# Shaping an antibody against a phage protein from Cyanophyceae

A phenylalanine set in a loop, with a proline close by on either side, is the most distinctive residue of this site. It belongs to our target, a phage protein from Cyanophyceae, and the binder is an antibody Fv. Every structure and every change in binding described here is computed, not measured.

Target sequence: MKVGDLVRLKQPFRPTITSPETFYFGKVAGIIATESDPEVLVYLCNSDGSEIYVDELGYQAIYSFRLDEVEC

Starting design: VH: EVQLVESGGGLIQPGGSLRLSCSASEFLYYGSPLTWVRQAPGKGLEWVSIIRNRTSTRYADSVKGRFSISRDDSRNTLYLQMNSLRAEDTAVYYCARGTLWEDGGILVMALDIWGQGTMVTVSS VL: QSALTQPPSASGSPGQSVTISCTGTRSDIGDDGYVSWYQQHPGKAPKLIISETNKRPSGVPARFSGSKSGNRASLTVSGLQTEDEADYYCSSLDRKIFVVVFGTGTKVTVL

Numbering runs sequentially along each chain, without an antibody scheme. At the start, CDR-H1 lies along the target's Phe13 loop, CDR-H2 meets target Glu39, Ser64 and Arg66, and CDR-H3 and CDR-L3 together cover target Ile32, Leu41, Tyr59 and Ile62. Each mutant is made from, and compared with, the best design so far, called the parent.

## Heavy-chain L28T/Y30R/G31N

When L28T/Y30R/G31N is applied, contact with the target should strengthen, according to the prediction. In CDR-H1, Gly31 only grazes the target, whereas Asn31 rests against target Phe13 and Ser64 and hydrogen-bonds to the Ser64 backbone. Heavy-chain Arg30 keeps the contact with target Phe13 but gives up the tyrosine's wider hold on that loop. Heavy-chain position 28 stays peripheral, and heavy-chain Thr55 loses its hydrogen bond to target Arg66.

An amide suits exposed backbone, so Asn31 plausibly outweighs the losses, although its effect is not isolated. All three substitutions are carried forward.

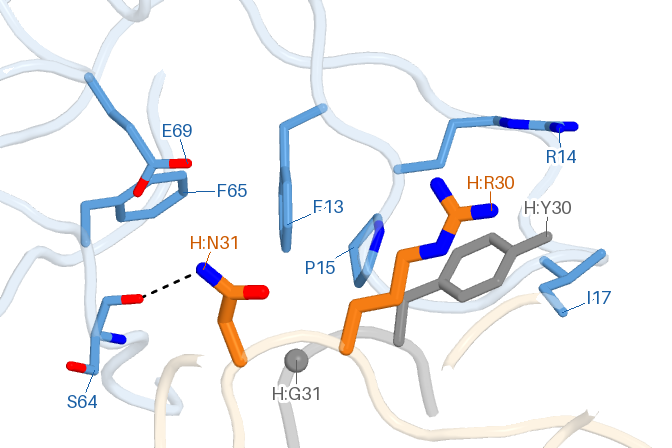
Heavy-chain Y30R and G31N, with old side chains in gray and new ones in orange, beside target Phe13, Pro15 and Ser64 in blue. Throughout, dashed lines are the polar contacts of just the one model drawn; a bond that most other predictions lack is treated as absent in the text.

## Heavy-chain R54E/T99V/E102V

Against the parent, R54E/T99V/E102V is predicted to leave binding about the same. In CDR-H2, Arg54 has no steady partner, while Glu54 forms a salt bridge with target Arg66 but also approaches the like charge of target Glu69. In CDR-H3, Val99 meets target Tyr59 as threonine does, and Val102 trades a hydrogen bond to target Tyr43 for nonpolar contact with Ile62. Gains and losses may cancel, and the parent stays.

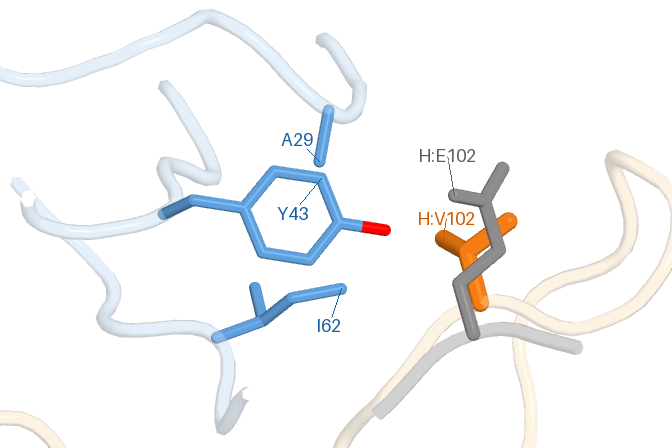
Heavy-chain E102V near target Ala29, Tyr43 and Ile62.

## Heavy-chain R54E/L107F with light-chain K96S

As far as binding the target goes, R54E/L107F with K96S is predicted to be beneficial. Leu107 in CDR-H3 only brushes target Leu41 and Ile62, but the larger Phe107 settles against both and reaches target Ala29. Heavy-chain Glu54 again pairs with target Arg66, and heavy-chain Arg30 gains a salt bridge to target Glu69. Light-chain position 96 has no steady contact before or after.

Fuller coverage of the hydrophobic patch and better charge pairing may both contribute. This mutant becomes the parent.

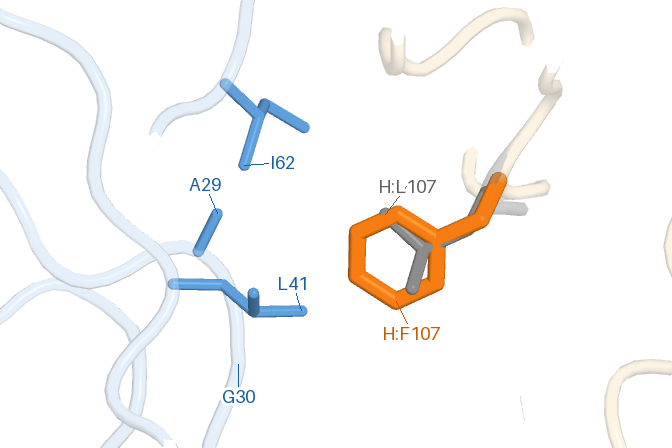
Heavy-chain L107F beside target Ala29, Gly30, Leu41 and Ile62.

## Heavy-chain R52S/S56T/T99F

The model's output for R52S/S56T/T99F is greatly impaired binding. In the parent, heavy-chain Arg52 forms a salt bridge with target Glu39, heavy-chain Ser56 hydrogen-bonds to the same glutamate, and heavy-chain Thr99 lies against target Tyr59. The mutant cannot be placed reliably, so its contacts are unknown. Serine cannot replace the arginine's reach or charge, which makes the salt bridge a reasonable suspect. The parent is kept.

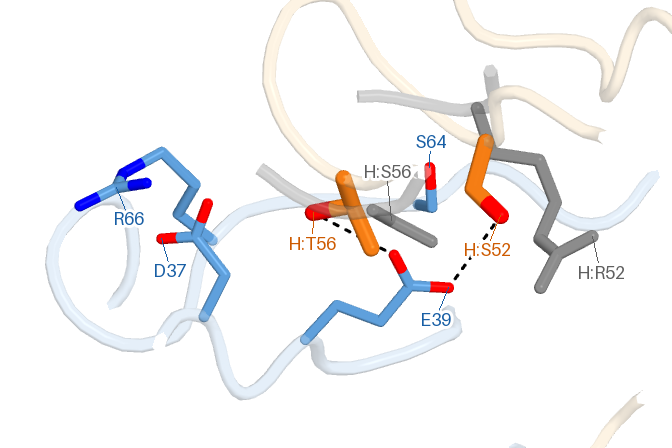
Heavy-chain R52S and S56T near target Asp37, Glu39, Ser64 and Arg66.

## Heavy-chain F27Y/R52I/E54D

When F27Y/R52I/E54D is applied, contact with the target is expected to weaken sharply. No dependable complex emerges, so we reason from the parent. Isoleucine at heavy-chain position 52 cannot pair with target Glu39, and the shorter heavy-chain Asp54 may reach target Arg66 less easily. Heavy-chain Phe27 only skims the target loop. A second large drop involving Arg52 strengthens the case for its charge, and nothing is carried forward.

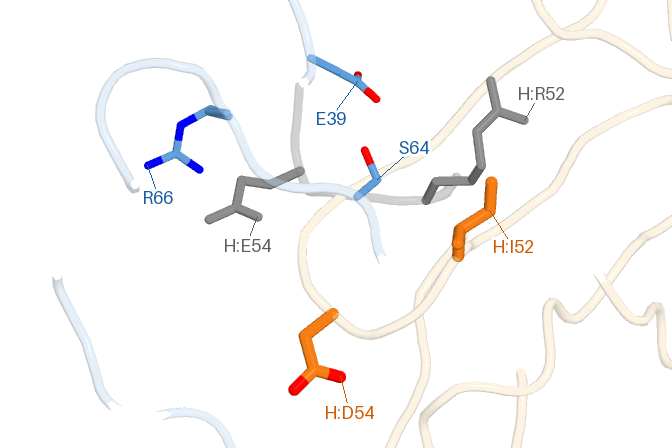
Heavy-chain R52I and E54D with target Glu39, Ser64 and Arg66.

## Heavy-chain P33F/L100A

Against the parent, P33F/L100A is predicted to make a far poorer binder. Pro33 in CDR-H1 has no steady target contact, whereas Leu100 in CDR-H3 nestles against target Leu41 and Ile62 and pairs with the Ile62 backbone. The mutant has no trustworthy bound structure, but alanine is probably too small to cover that patch. This pair alone cannot separate the two substitutions. The parent stays.

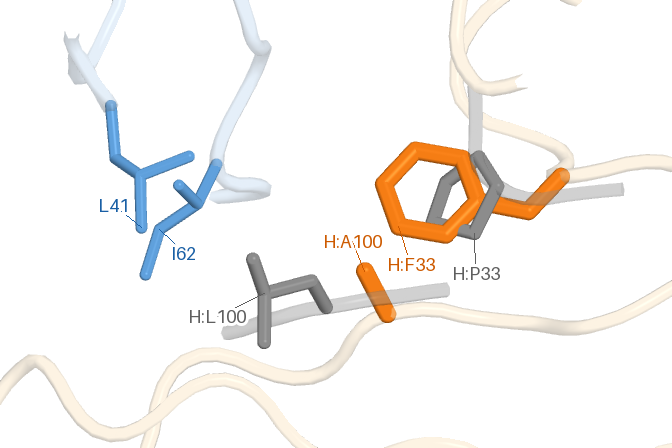
Heavy-chain L100A and P33F with target Leu41 and Ile62.

## Heavy-chain S56K/F107T

For binding the target, S56K/F107T is computed to be strongly detrimental. The parent's heavy-chain Ser56 hydrogen-bonds to target Glu39, and its Phe107 covers target Ala29, Leu41 and Ile62. Where the mutant would sit is uncertain. Lysine looks attractive beside a glutamate but may be too long here, while threonine offers much less nonpolar surface than a ring. Neither substitution is kept.

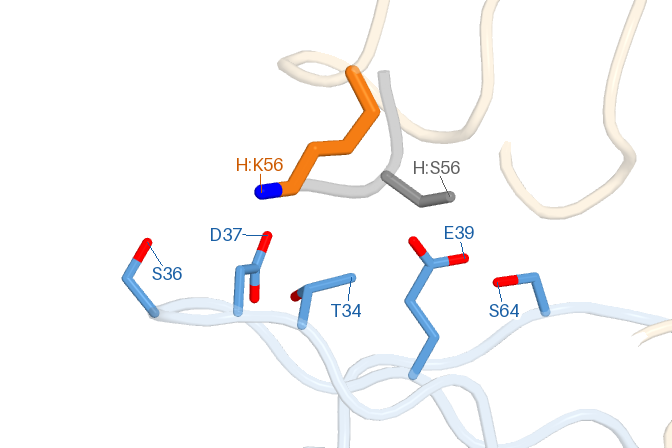
Heavy-chain S56K near target Thr34, Asp37 and Glu39.

## Heavy-chain T28P/Y29I

The model's output for T28P/Y29I is essentially unaltered binding. In CDR-H1, Pro28 sits more closely against target Pro15 and Thr16 than threonine does. Heavy-chain Tyr29 has no steady contact in this parent, and neither does Ile29. Heavy-chain Asn31 gains a hydrogen bond to target Glu69, and heavy-chain Asn53 meets target Arg66. The contacts do not explain why these additions bring no benefit. The parent is retained.

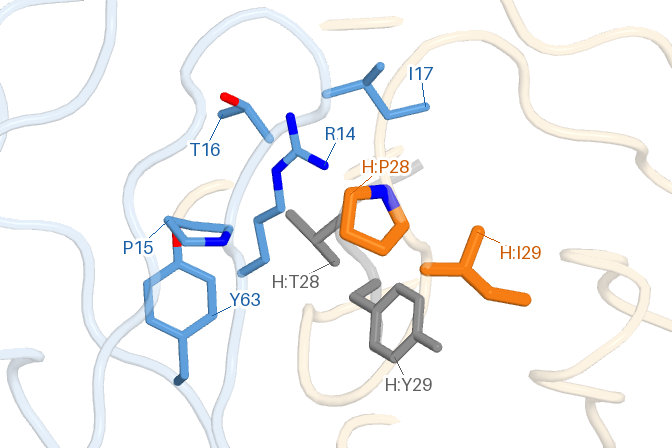
Heavy-chain T28P and Y29I beside target Arg14, Pro15, Thr16 and Ile17.

## Heavy-chain F27Y/N31I with light-chain F98G

When F27Y/N31I is applied with F98G, modelled contact with the target weakens greatly. Heavy-chain Ile31 lacks the amide that bonds to the backbone of target Ser64, and Gly98 in CDR-L3 lacks the ring that covers target Ile32 and Leu41. Either loss could matter, probably more than the change at lightly engaged heavy-chain position 27, but there is no reliable complex to inspect. The parent stays.

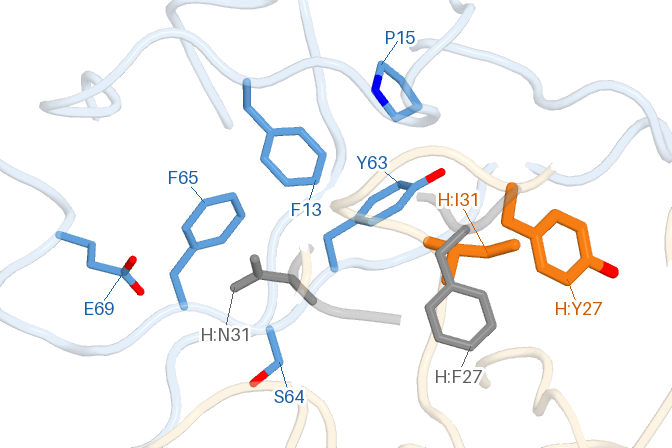
Heavy-chain N31I and F27Y, laid onto the parent's pose, near target Phe13, Pro15, Ser64 and Glu69.

## Heavy-chain S32N/P33F

Against the parent, S32N/P33F is predicted to make a better binder. In CDR-H1, Asn32 turns the serine's glancing contact with target Tyr63 into a close one, and Phe33 reaches target Tyr63 and Ser64, where proline has no steady partner. Heavy-chain Thr28 now meets target Phe13. Heavy-chain Arg30 leaves target Glu69 to lie against Gln11 and hydrogen-bond to the Pro12 backbone.

The larger side chains probably fill unused space beside the target's tyrosine. Since Phe33 is accommodated here, L100A becomes the likelier cause of the drop with P33F/L100A. Both S32N and P33F are carried forward.

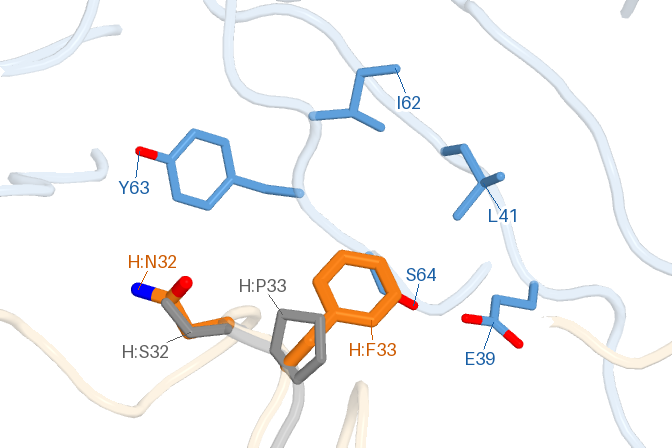
Heavy-chain P33F and S32N beside target Ile62, Tyr63 and Ser64.

## Heavy-chain R58Y/L100A

As far as binding the target goes, R58Y/L100A is predicted to be highly detrimental. Tyr58 in CDR-H2 finds target Thr34, where arginine has no steady contact. Heavy-chain Ala100, however, loses target Leu41 and the backbone hydrogen bond to Ile62, which it now only grazes. The antibody shifts, and heavy-chain Glu26 and Thr28 lose hydrogen bonds to the target's Phe13 loop.

Both mutants containing L100A fare badly, suggesting that this leucine helps seat the whole interface. The parent is kept.

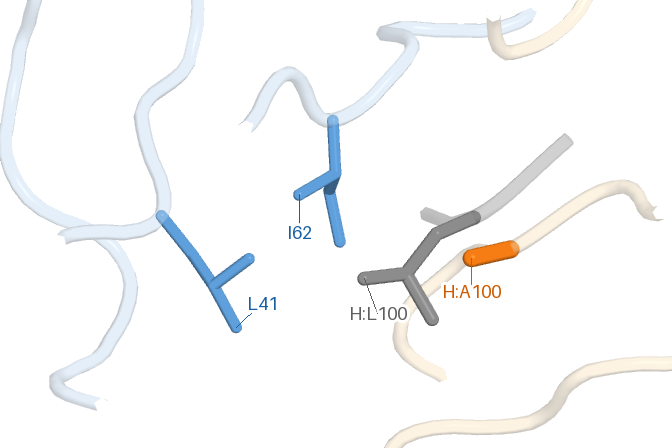
Heavy-chain L100A beside target Leu41 and Ile62.

## Heavy-chain E26S/R30Y/F33R

The model's output for E26S/R30Y/F33R is severely impaired binding. In the parent's CDR-H1, Glu26 pairs with target Ile17 through backbone atoms, Arg30 engages target Gln11 through Phe13, and Phe33 covers target Tyr63 and Ser64. The mutant's placement is unresolved. Serine could keep a backbone bond, and the starting design accommodates Tyr30, so suspicion leans toward the charge at position 33, although losing Arg30 may also cost. Nothing is kept.

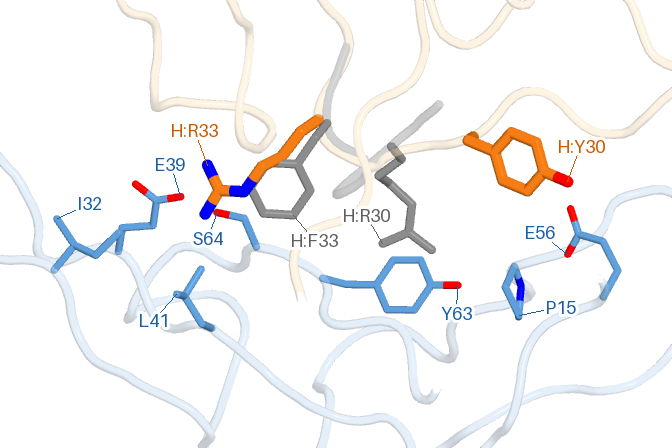
Heavy-chain R30Y and F33R, laid onto the parent's pose, with target Pro15, Glu39, Tyr63 and Ser64.

## Heavy-chain N53L/E54Y/S56H

When N53L/E54Y/S56H is applied, predicted binding weakens greatly. In CDR-H2, Leu53 touches more of the target than asparagine does but cannot keep the hydrogen bond to target Ser64. Heavy-chain Tyr54 gives up the salt bridge to target Arg66, and heavy-chain His56 hydrogen-bonds to the backbone of target Asp37 instead of to Glu39. Heavy-chain Thr55 also bonds to Asp37, while heavy-chain Arg30 swings from target Gln11 and Pro12 back to Glu69.

The new contacts apparently cannot repay the loss of well-matched polar pairs. The parent stays.

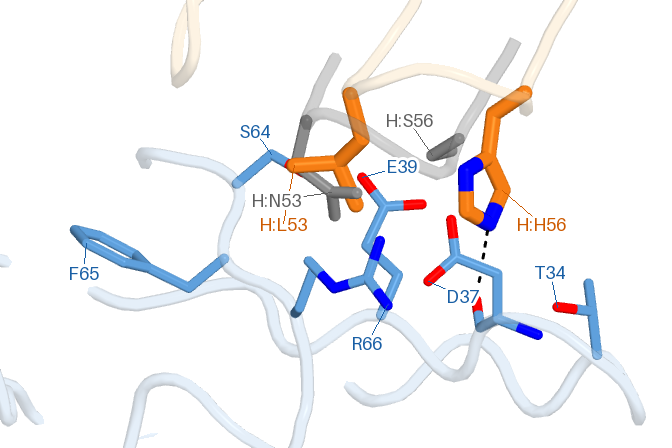
Heavy-chain N53L and S56H near target Asp37, Glu39, Ser64 and Arg66.

## Heavy-chain R30Y/E54D/S56P

Against the parent, R30Y/E54D/S56P is predicted to give a much poorer binder. It alters heavy-chain Arg30, which bonds to the backbone of target Pro12, along with heavy-chain Glu54 and Ser56, the partners of target Arg66 and Glu39. Aspartate has less reach than glutamate, and proline removes a hydroxyl while constraining the loop. Without a credible bound structure, any of the three could be responsible. None is carried forward.

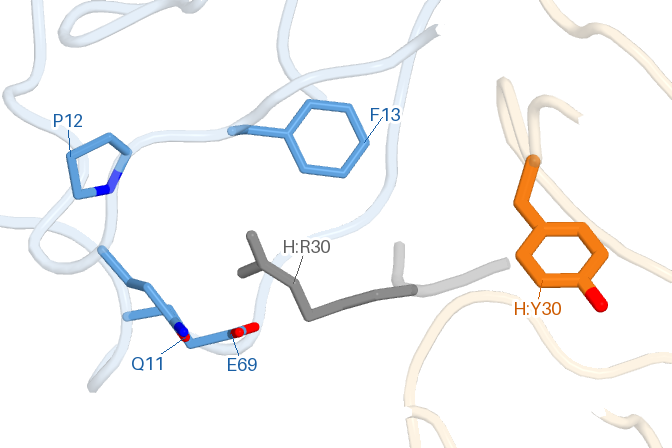
Heavy-chain R30Y, laid onto the parent's pose, beside target Gln11, Pro12, Phe13 and Glu69.

## Heavy-chain F27N/N31H/S56N

For binding the target, F27N/N31H/S56N is expected to be strongly detrimental. Heavy-chain His31 keeps the backbone pairing with target Ser64 but loses the amide's hydrogen bonds to that backbone and to target Glu69. Heavy-chain Asn56 lacks the serine's bond to target Glu39. Heavy-chain position 27 remains marginal, while its neighbours Glu26 and Thr28 lose bonds to the target loop. Polarity alone seems insufficient without the matching geometry. The parent is retained.

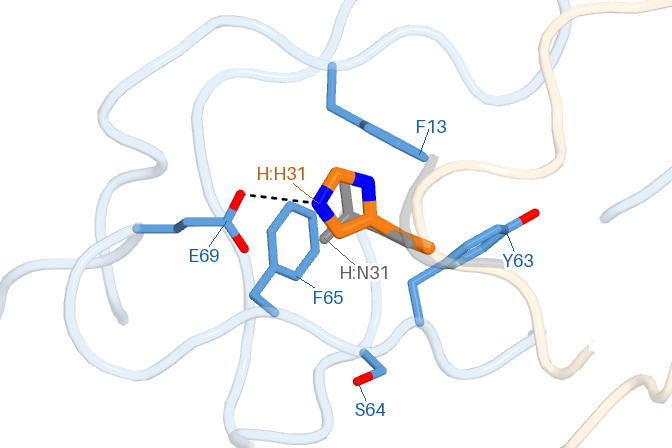
Heavy-chain N31H among target Phe13, Tyr63, Ser64, Phe65 and Glu69.

## The resulting design

The best design is the S32N/P33F mutant, which carries heavy-chain L28T/Y30R/G31N/S32N/P33F/R54E/L107F and light-chain K96S. It is predicted to bind far better than the starting design, and its interface is modelled with confidence.

Final design: VH: EVQLVESGGGLIQPGGSLRLSCSASEFTYRNNFLTWVRQAPGKGLEWVSIIRNETSTRYADSVKGRFSISRDDSRNTLYLQMNSLRAEDTAVYYCARGTLWEDGGIFVMALDIWGQGTMVTVSS VL: QSALTQPPSASGSPGQSVTISCTGTRSDIGDDGYVSWYQQHPGKAPKLIISETNKRPSGVPARFSGSKSGNRASLTVSGLQTEDEADYYCSSLDRSIFVVVFGTGTKVTVL

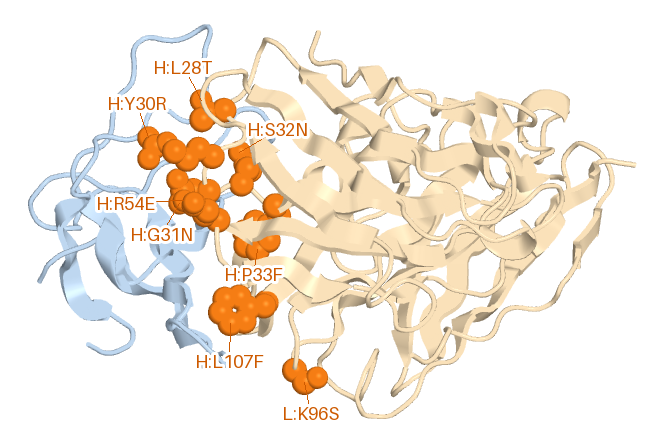
The whole final complex, with the target in pale blue, the antibody in pale orange and side chains that differ from the start as orange spheres.

## What this target wants from a binder

Because the substitutions come in groups, these preferences are inferences. The predictions favor large nonpolar side chains over target Ala29, Ile32, Leu41 and Ile62, supplied by heavy-chain Leu100 and Phe107 and light-chain Phe98. Along target Tyr63 and Ser64, they favor a compact amide at heavy-chain position 31 to bond with the backbone, followed by Asn32 and an aromatic Phe33. Heavy-chain Arg30 provides a long hydrogen-bond donor for the target's Phe13 loop.

In CDR-H2, they favor closely matched polar partners: a positive Arg52 and a small Ser56 for target Glu39, an amide at position 53 for target Ser64, and a glutamate at position 54 for target Arg66.

The changes to avoid are those that recur in the large predicted losses: shrinking the hydrophobic cover, especially heavy-chain Leu100, removing the charge of heavy-chain Arg52, and replacing heavy-chain Asn31 or Ser56, even with another polar residue.